Minibinder mutations against a phosphoribulokinase/uridine kinase domain protein

A tryptophan, with a phenylalanine and several basic side chains nearby, marks this site on a phosphoribulokinase/uridine kinase domain-containing protein from Alphaproteobacteria. All structures and binding effects described here come from computation, and none is an experimental measurement.

Target sequence: MAQQSVDFDGLVSAASERLTLPGRQFIGIAGAPGSGKSTTVERLYDALITQQPDAVAILPMDGFHYDDAVLHDMGRRPWKGAPDTFDVGGFVSVLKRLRDQNETRVAVPVFDRDLEISRGSARIIPDDVKLILVEGNYILLNRAPWNALEKSFDLTVMIDVPEDELRRRLRARWEHFGLSEDDIAHKLDGNDLPNGRAVIHESRAADLVYQQLSDSV

Starting binder sequence: QDFYDGMSDAEVFRYLLAEFLFEMFADDDDGDGDRFDDPAEREHKLRLALLRARRNLAYVRARRAR

Predicted complex (target, then binder):
């Protein structure tokens, strides 16, 4: 089926309609590394809470990173951020608890950027939140274990940025910190870009496609 | 583990430290000036990256010992 293309105002309008519906709503927002997903979700969140304060929460995929000890034991720490470096089963379980609403509040993990770890039970989502913005690179990925999320969302969004622009953004980021060319090649060509290609080519079709580059300022 | 094979402990530590400094400063598409404005914040993040690199080196060493 053809996906509907939207700009930012269209994205806000679609999400605002969800706030008018009975029952808790879940919007899944995916995008490749470098697509500006976090910024887009924050912009959307800010727009929505201006309309209806306290009605919206964000559930980020990044809180479900495996710990470094686990990743080293797997031999996968150098590829942290790849699809197999997340606790998808834990993510599915939290989404079910949020959907079921049998609890007054649900604690969710948050990635702590100062400590560079996922902290368990680090954010509370109360039962009066009407809309959960679930964001993550791989949440629409059409392969195991990520395809377990297929029925978790009432509306799905893919952030669309051309692959050439993704490459430009990601390389500029790595170069800014003065990494060696070998380290950049590993992070960019060995991890970020293959992960981005998986998101682009292996995700199921979203309901909406947000054209980020056209809307970027 | 294959990725670190052939590296000395010092080389592994250097690699890990560089990666953790990068992750701490490059994880968002932040505003240009905020991340490097405050020397105290920069020193704090450097200390955290050093701690994490030492811990991760210990994990690598433990796996090599097996």
């Amino acid at each position: 089926m053809a996906q509907q293309s939207v700009d930012f105002d269209g994205l806000v309008s679609a999400a605002s309609e969800r706030l008018t519906l009975p029952g808790r709503q879940f919007i899944g927002i995916a995008g490749a590394p470098g697509s500006g997903k976090s910024t887009t979700v924050e912009r959307l969140y800010d727009a929505l809470i201006t309309q209806q304060p306290d009605a919206v929460a964000i559930l980020p995929m990044d809180g479900f990173h495996y710990d470094d000890a686990v990743l080293h034991d797997m031999g996968r720490r150098p590829w942290k951020g790849a699809p197999d470096t997340f606790d998808v089963g834990g993510f599915v379980s939290v989404l079910k608890r949020l959907r079921d609403q049998n609890e007054t509040r649900v604690a969710v993990p948050v990635f702590d950027r100062d400590l560079e770890i996922s902290r368990g039970s680090a954010r509370i989502i109360p039962d009066d939140v009407k809309l959960i913005l679930v964001e993550g690179n791989y949440i629409l990925l059409n392969r195991a274990p990520w395809n377990a999320l297929e029925k978790s969302f009432d509306l799905t969004v893919m952030i669309d940025v051309p692959e050439d622009e993704l490459r430009r953004r990601l390389r500029a980021r790595w170069e800014h910190f003065g990494l060696s060319e070998d380290d950049i090649a590993h992070k960019l060509d060995g991890n970020d870009l293959p992960n981005g290609r998986a998101v682009i080519h292996e995700s199921r079709a979203a309901d909406l496609v947000y054209q980020q580059l056209s809307d970027s300022v | 583990q294959d990725f670190y094979d052939g590296m000395s402990d010092a080389e592994v530590f250097r690699y890990l430290l560089a990666e953790f400094l990068f992750e701490m400063f490059a994880d968002d598409d932040d505003g240009d000036g905020d991340r490097f404005d405050d020397p105290a914040e920069r020193e704090h993040k450097l200390r955290l990256a050093l701690l994490r690199a030492r811990r991760n080196l210990a994990y690598v060493r433990a796996r090599r010992a097996r």

The binder has 66 residues and two helices. The first lies against that tryptophan, the target's Trp174, and near its Phe177, Arg77 and Lys187. The second runs past the target's Asp68, His72 and Asp114. Each mutant is made from and compared with the template, meaning the leading design at that point. Mutations always refer to the binder.

A18R and F22A together, in the first helix, are predicted to improve binding. Binder Phe22 lies against the target's Arg173, Trp174, Phe177 and Leu179, and alanine keeps only the aromatic contacts. At position 18, arginine grazes target Phe177, Gly178 and Leu179, where alanine just reaches Leu179. A smaller residue 22 may let the helix settle more comfortably, but neither mutation is tested alone. Both enter the template.

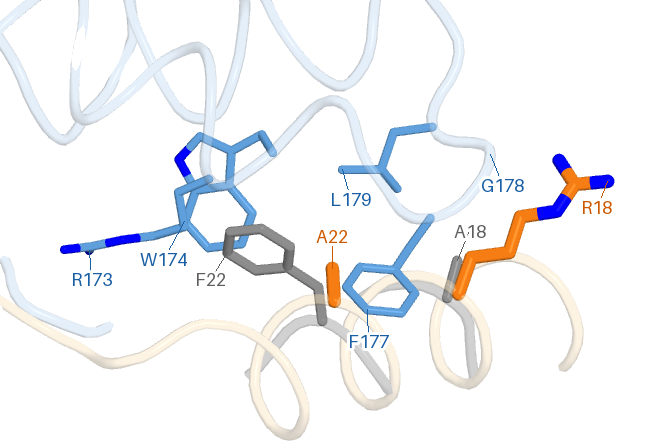
F22A and A18R near target Trp174, Phe177 and Leu179, with old side chains gray, new ones orange and target residues blue. Only one of the repeated predictions is pictured each time, with dashes for its possible hydrogen bonds; the text counts only contacts that most of the models share.

H44R, in the second helix, leaves predicted affinity about the same. The histidine has no lasting contact, while arginine forms a salt bridge with target Asp114. An exposed ion pair may do little more than repay the cost of displacing water. The template keeps His44.

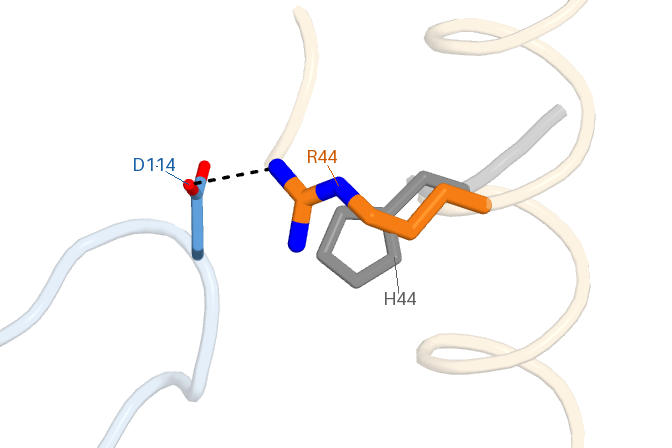
H44R beside target Asp114.

With N56H, predicted affinity is far lower. Asn56, in the binder's second helix, hydrogen-bonds to target Asp68 and His72 and sits snugly against both. The mutant cannot be placed reliably on the target, so its contacts are unknown. The ring may be too bulky for a space that suits a small amide, and Asn56 stays.

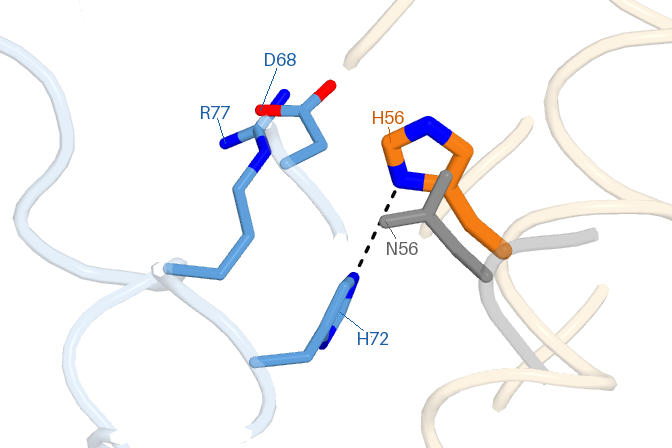
N56H with target Asp68, His72 and Arg77.

The pair F3L and K45Y is predicted to impair binding. In the binder's N-terminal loop, Phe3 touches target Pro78 and His186, but leucine reaches only Pro78. In the second helix, tyrosine rests against and hydrogen-bonds to target Asp114, which Lys45 only brushes. Losing the aromatic ring or the positive charge could outweigh that gain, and neither mutation is kept.

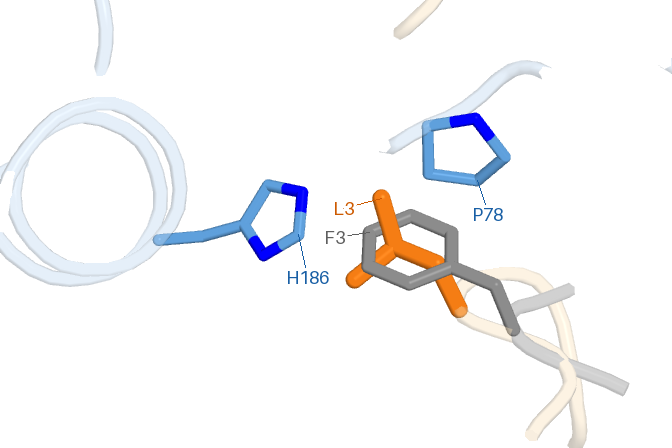
F3L with target Pro78 and His186.

Predicted affinity is higher with L16H, in the first helix. Leucine makes no consistent contact, whereas histidine lies against target Arg77, plausibly a better partner for a flat, polar ring. Binder Phe20 shifts from Arg77 to target Glu116, and binder Tyr15 and Arg18 gain contact with target Leu179 and Phe177, respectively. His16 joins the template.

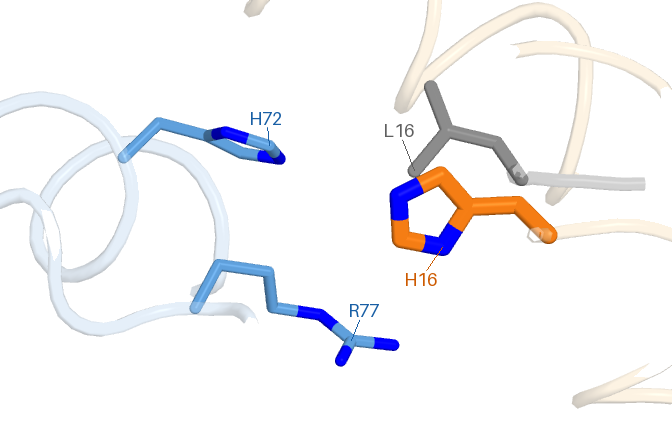
L16H near target His72 and Arg77.

Combining H16D with R52A makes predicted affinity much lower. Aspartate loses the histidine's contact with target Arg77, despite its complementary charge. Arg52, in the binder's second helix, forms a salt bridge with target Asp68 and hydrogen-bonds to the backbone of Leu115 and Glu116, all of which alanine gives up. Either loss could be responsible, and the template is unchanged.

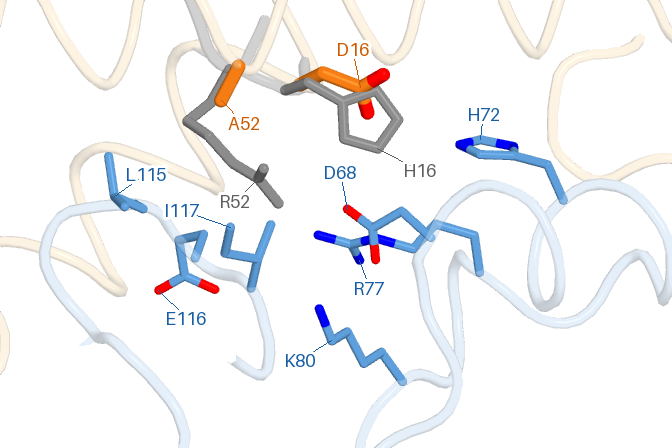
R52A and H16D with target Asp68, Arg77, Leu115 and Glu116.

D29S, in the loop between the helices, has no appreciable effect on predicted affinity. Aspartate skims target Arg113 and serine skims target Thr39, so one marginal contact replaces another. Asp29 is retained.

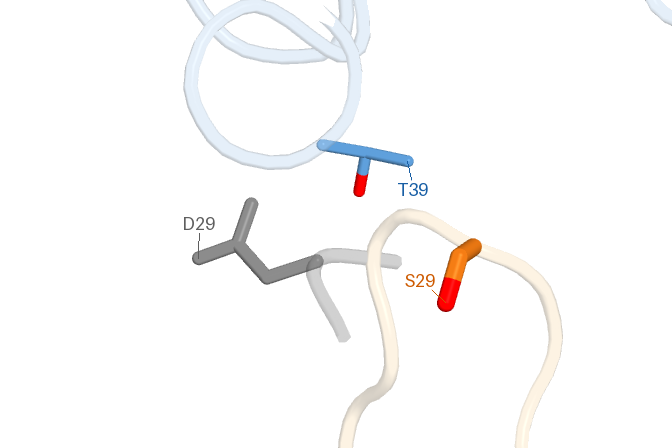
D29S near target Thr39, with the old binder overlaid on the new pose.

E19R with E23D, both in the first helix, is predicted to impair binding severely. Binder Glu19 forms salt bridges with target Arg77 and Lys187, and arginine replaces these with a positive charge facing two others. At position 23, the shorter aspartate loses contact with target Trp174 yet stays near the similarly charged Glu116. The charge reversal is the likelier cause, though it is not isolated. Both mutations are dropped.

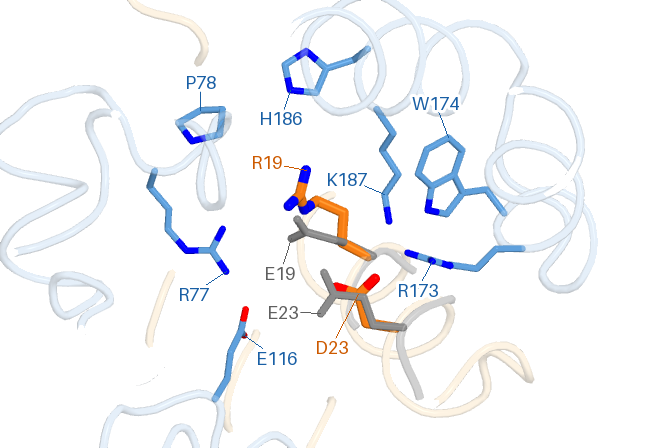
E19R and E23D among target Arg77, Glu116, Trp174 and Lys187.

For V60T, in the second helix, predicted affinity is lower. Both side chains only graze target His72, so the local contacts do not explain the result. Binder Arg52 does trade target Asp68 for Glu116 as its salt-bridge partner, which may reflect a small displacement of the helix. Val60 remains.

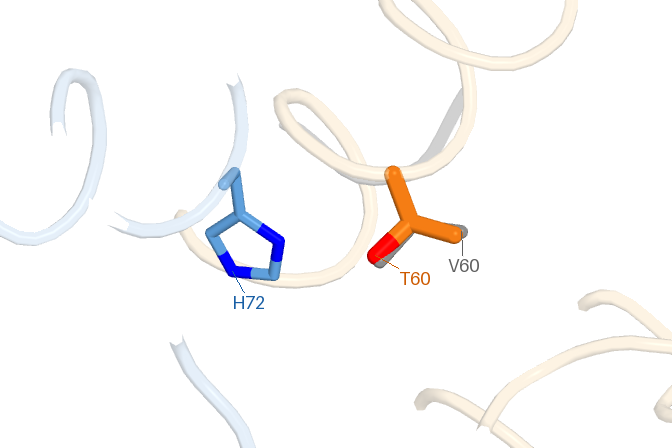
V60T beside target His72.

N56P is predicted to impair binding. Proline lacks the asparagine's hydrogen bonds to target Asp68 and His72, and binder Tyr59 also loses contact with Asp68. Proline tends to distort helices as well. Together with the histidine mutant, this suggests that the position needs a compact hydrogen-bonding group, and the template keeps Asn56.

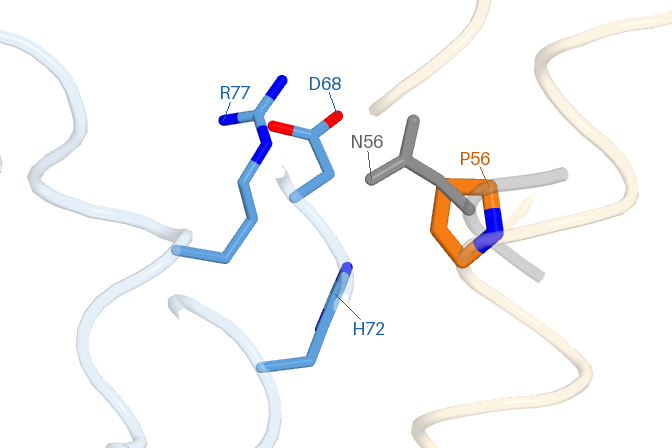
N56P with target Asp68, His72 and Arg77.

Predicted affinity is far lower when F20E and A22D are introduced into the first helix. Binder Phe20 rests on target Glu116, whereas glutamate pairs with target Arg77 but puts a negative charge near Glu116. Asp22 pairs with target Lys187 while lying against Trp174, a poor neighbor for a carboxylate. The binder shifts, and its Tyr15 and Phe3 lose contacts. The new salt bridges apparently cannot pay for replacing nonpolar side chains, and neither mutation is carried forward.

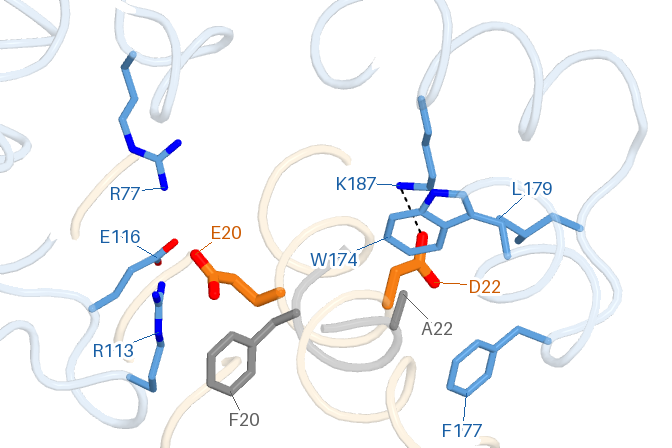
A22D and F20E with target Arg77, Glu116, Trp174 and Lys187.

D29A leaves predicted affinity essentially level. Alanine gives up the faint contact with target Arg113 and adds none. As with serine, this loop side chain seems to matter little, and the template stays as it is.

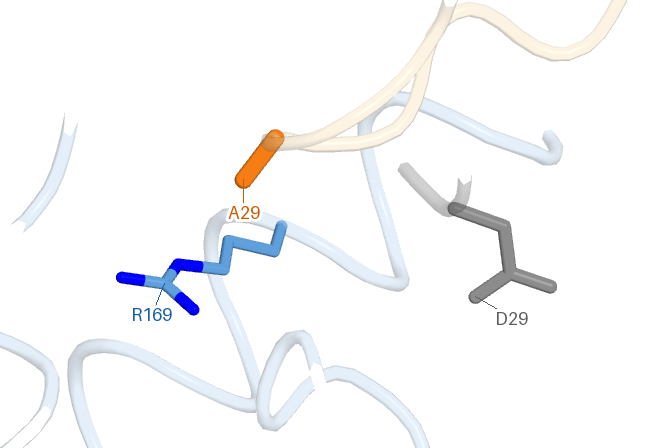
D29A near target Arg169, with the old binder overlaid on the new pose.

At the binder's C-terminus, R66Q makes little difference to predicted affinity. Glutamine loses the salt bridge to target Asp73, which is probably too exposed and mobile to contribute much. Binder Arg52 also loses its salt bridge to target Asp68, so that pairing may be dispensable by itself. Arg66 stays.

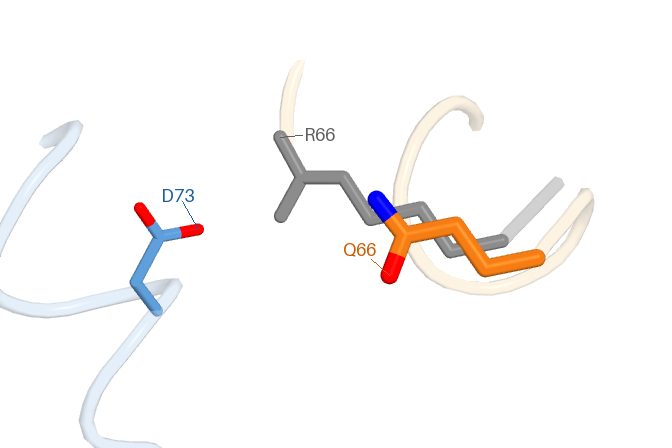
R66Q beside target Asp73.

E23R, in the first helix, is predicted to improve binding. Glutamate touches target Trp174 but sits near the negative Glu116. Arginine keeps the Trp174 contact, extends along target Lys80 and Glu116, and hydrogen-bonds to the Lys80 backbone, while binder Met24 gains contact with Glu116. Greater reach and relief of the acid–acid repulsion seem to outweigh the nearby positive charges of target Arg77 and Lys187. This mutant becomes the template.

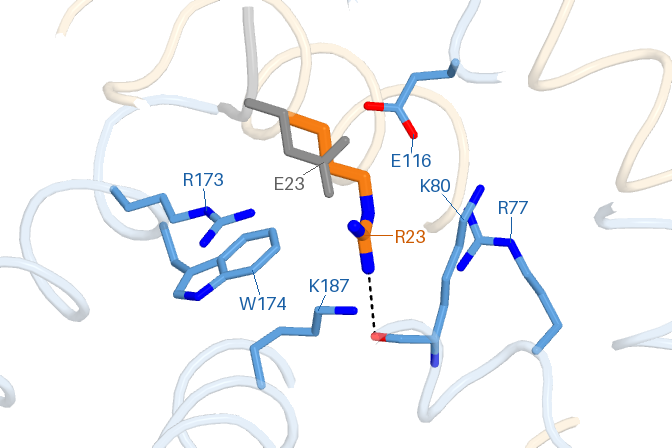
E23R among target Arg77, Lys80, Glu116, Trp174 and Lys187.

With M7R, in the N-terminal loop, predicted affinity is about unchanged. Methionine has no persistent contact, and arginine adds a salt bridge to target Asp183. As at position 44, an extra ion pair brings no clear benefit, and Met7 is kept.

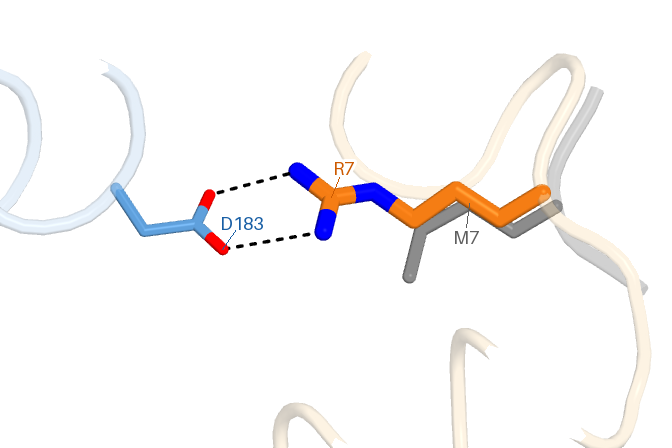
M7R beside target Asp183.

G31L is predicted to have little effect on binding. Neither glycine nor leucine engages the target from this part of the connecting loop, so the added nonpolar surface has no partner there. Gly31 remains.

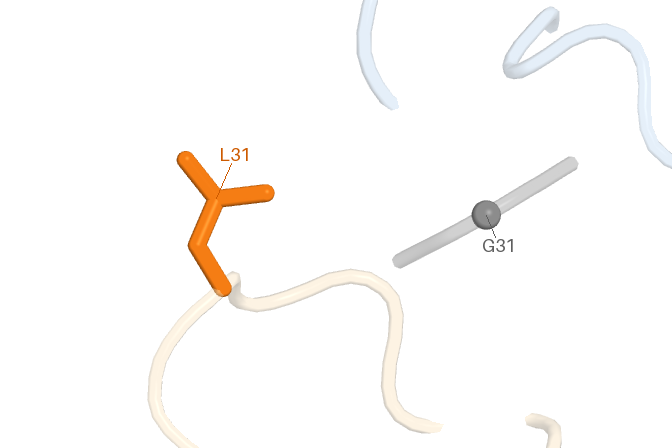
G31L, with the old binder overlaid on the new pose and no target residue close enough to draw.

M24I plus Y59L is predicted to impair binding greatly. Met24, in the binder's first helix, lies against target Glu116, whereas the branched isoleucine only brushes target Arg113 and Asp114. In the second helix, leucine touches target Asp68, Ala69 and His72 just as Tyr59 does, though with less surface to offer. Binder Arg23 also comes away from target Lys80. The two mutations' effects cannot be separated, and neither is adopted.

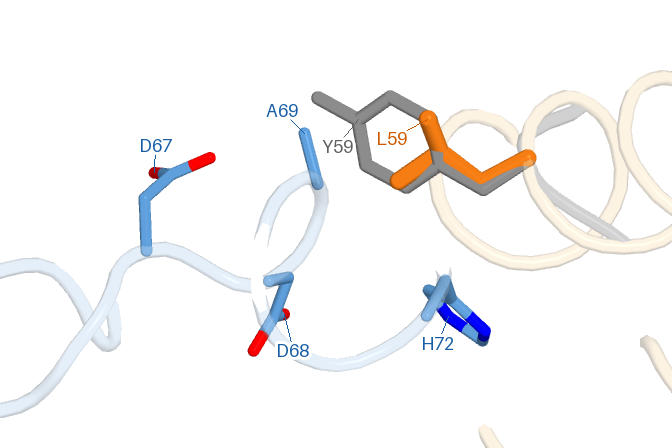
Y59L with target Asp67, Asp68, Ala69 and His72.

The best design overall carries L16H, A18R, F22A and E23R, all in the first helix. Its predicted affinity is far higher than that of the starting binder, and its interface is modelled with confidence.

Final binder sequence: QDFYDGMSDAEVFRYHLREFLARMFADDDDGDGDRFDDPAEREHKLRLALLRARRNLAYVRARRAR

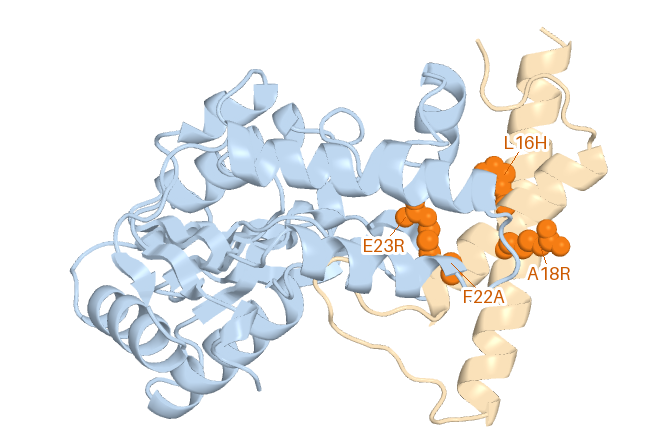
The final complex, with the target pale blue, the binder pale orange and side chains that differ from the start as orange spheres.

Against this target, the predictions favor a first helix with histidine at 16 against target Arg77, and arginine at 23 reaching the target's Lys80 backbone. They also favor glutamate at 19 between target Arg77 and Lys187, a small nonpolar residue at 22 against Trp174 and Phe177, and arginine at 18 along the Phe177–Leu179 loop, though these are tested only in pairs. On the second helix, the best-supported choices are asparagine at 56, bonding to target Asp68 and His72, and valine at 60. Paired mutations also argue for keeping binder Phe3, Phe20, Met24, Arg52 and Tyr59.

The predictions disfavor a ring or proline at 56 and an acid at 23 beside target Glu116. Positive charge at 19 and acids at 16, 20 or 22 also look best avoided. Extra salt bridges from positions 7 and 44, and the substitutions tried at 29, 31 and 66, offer little predicted gain.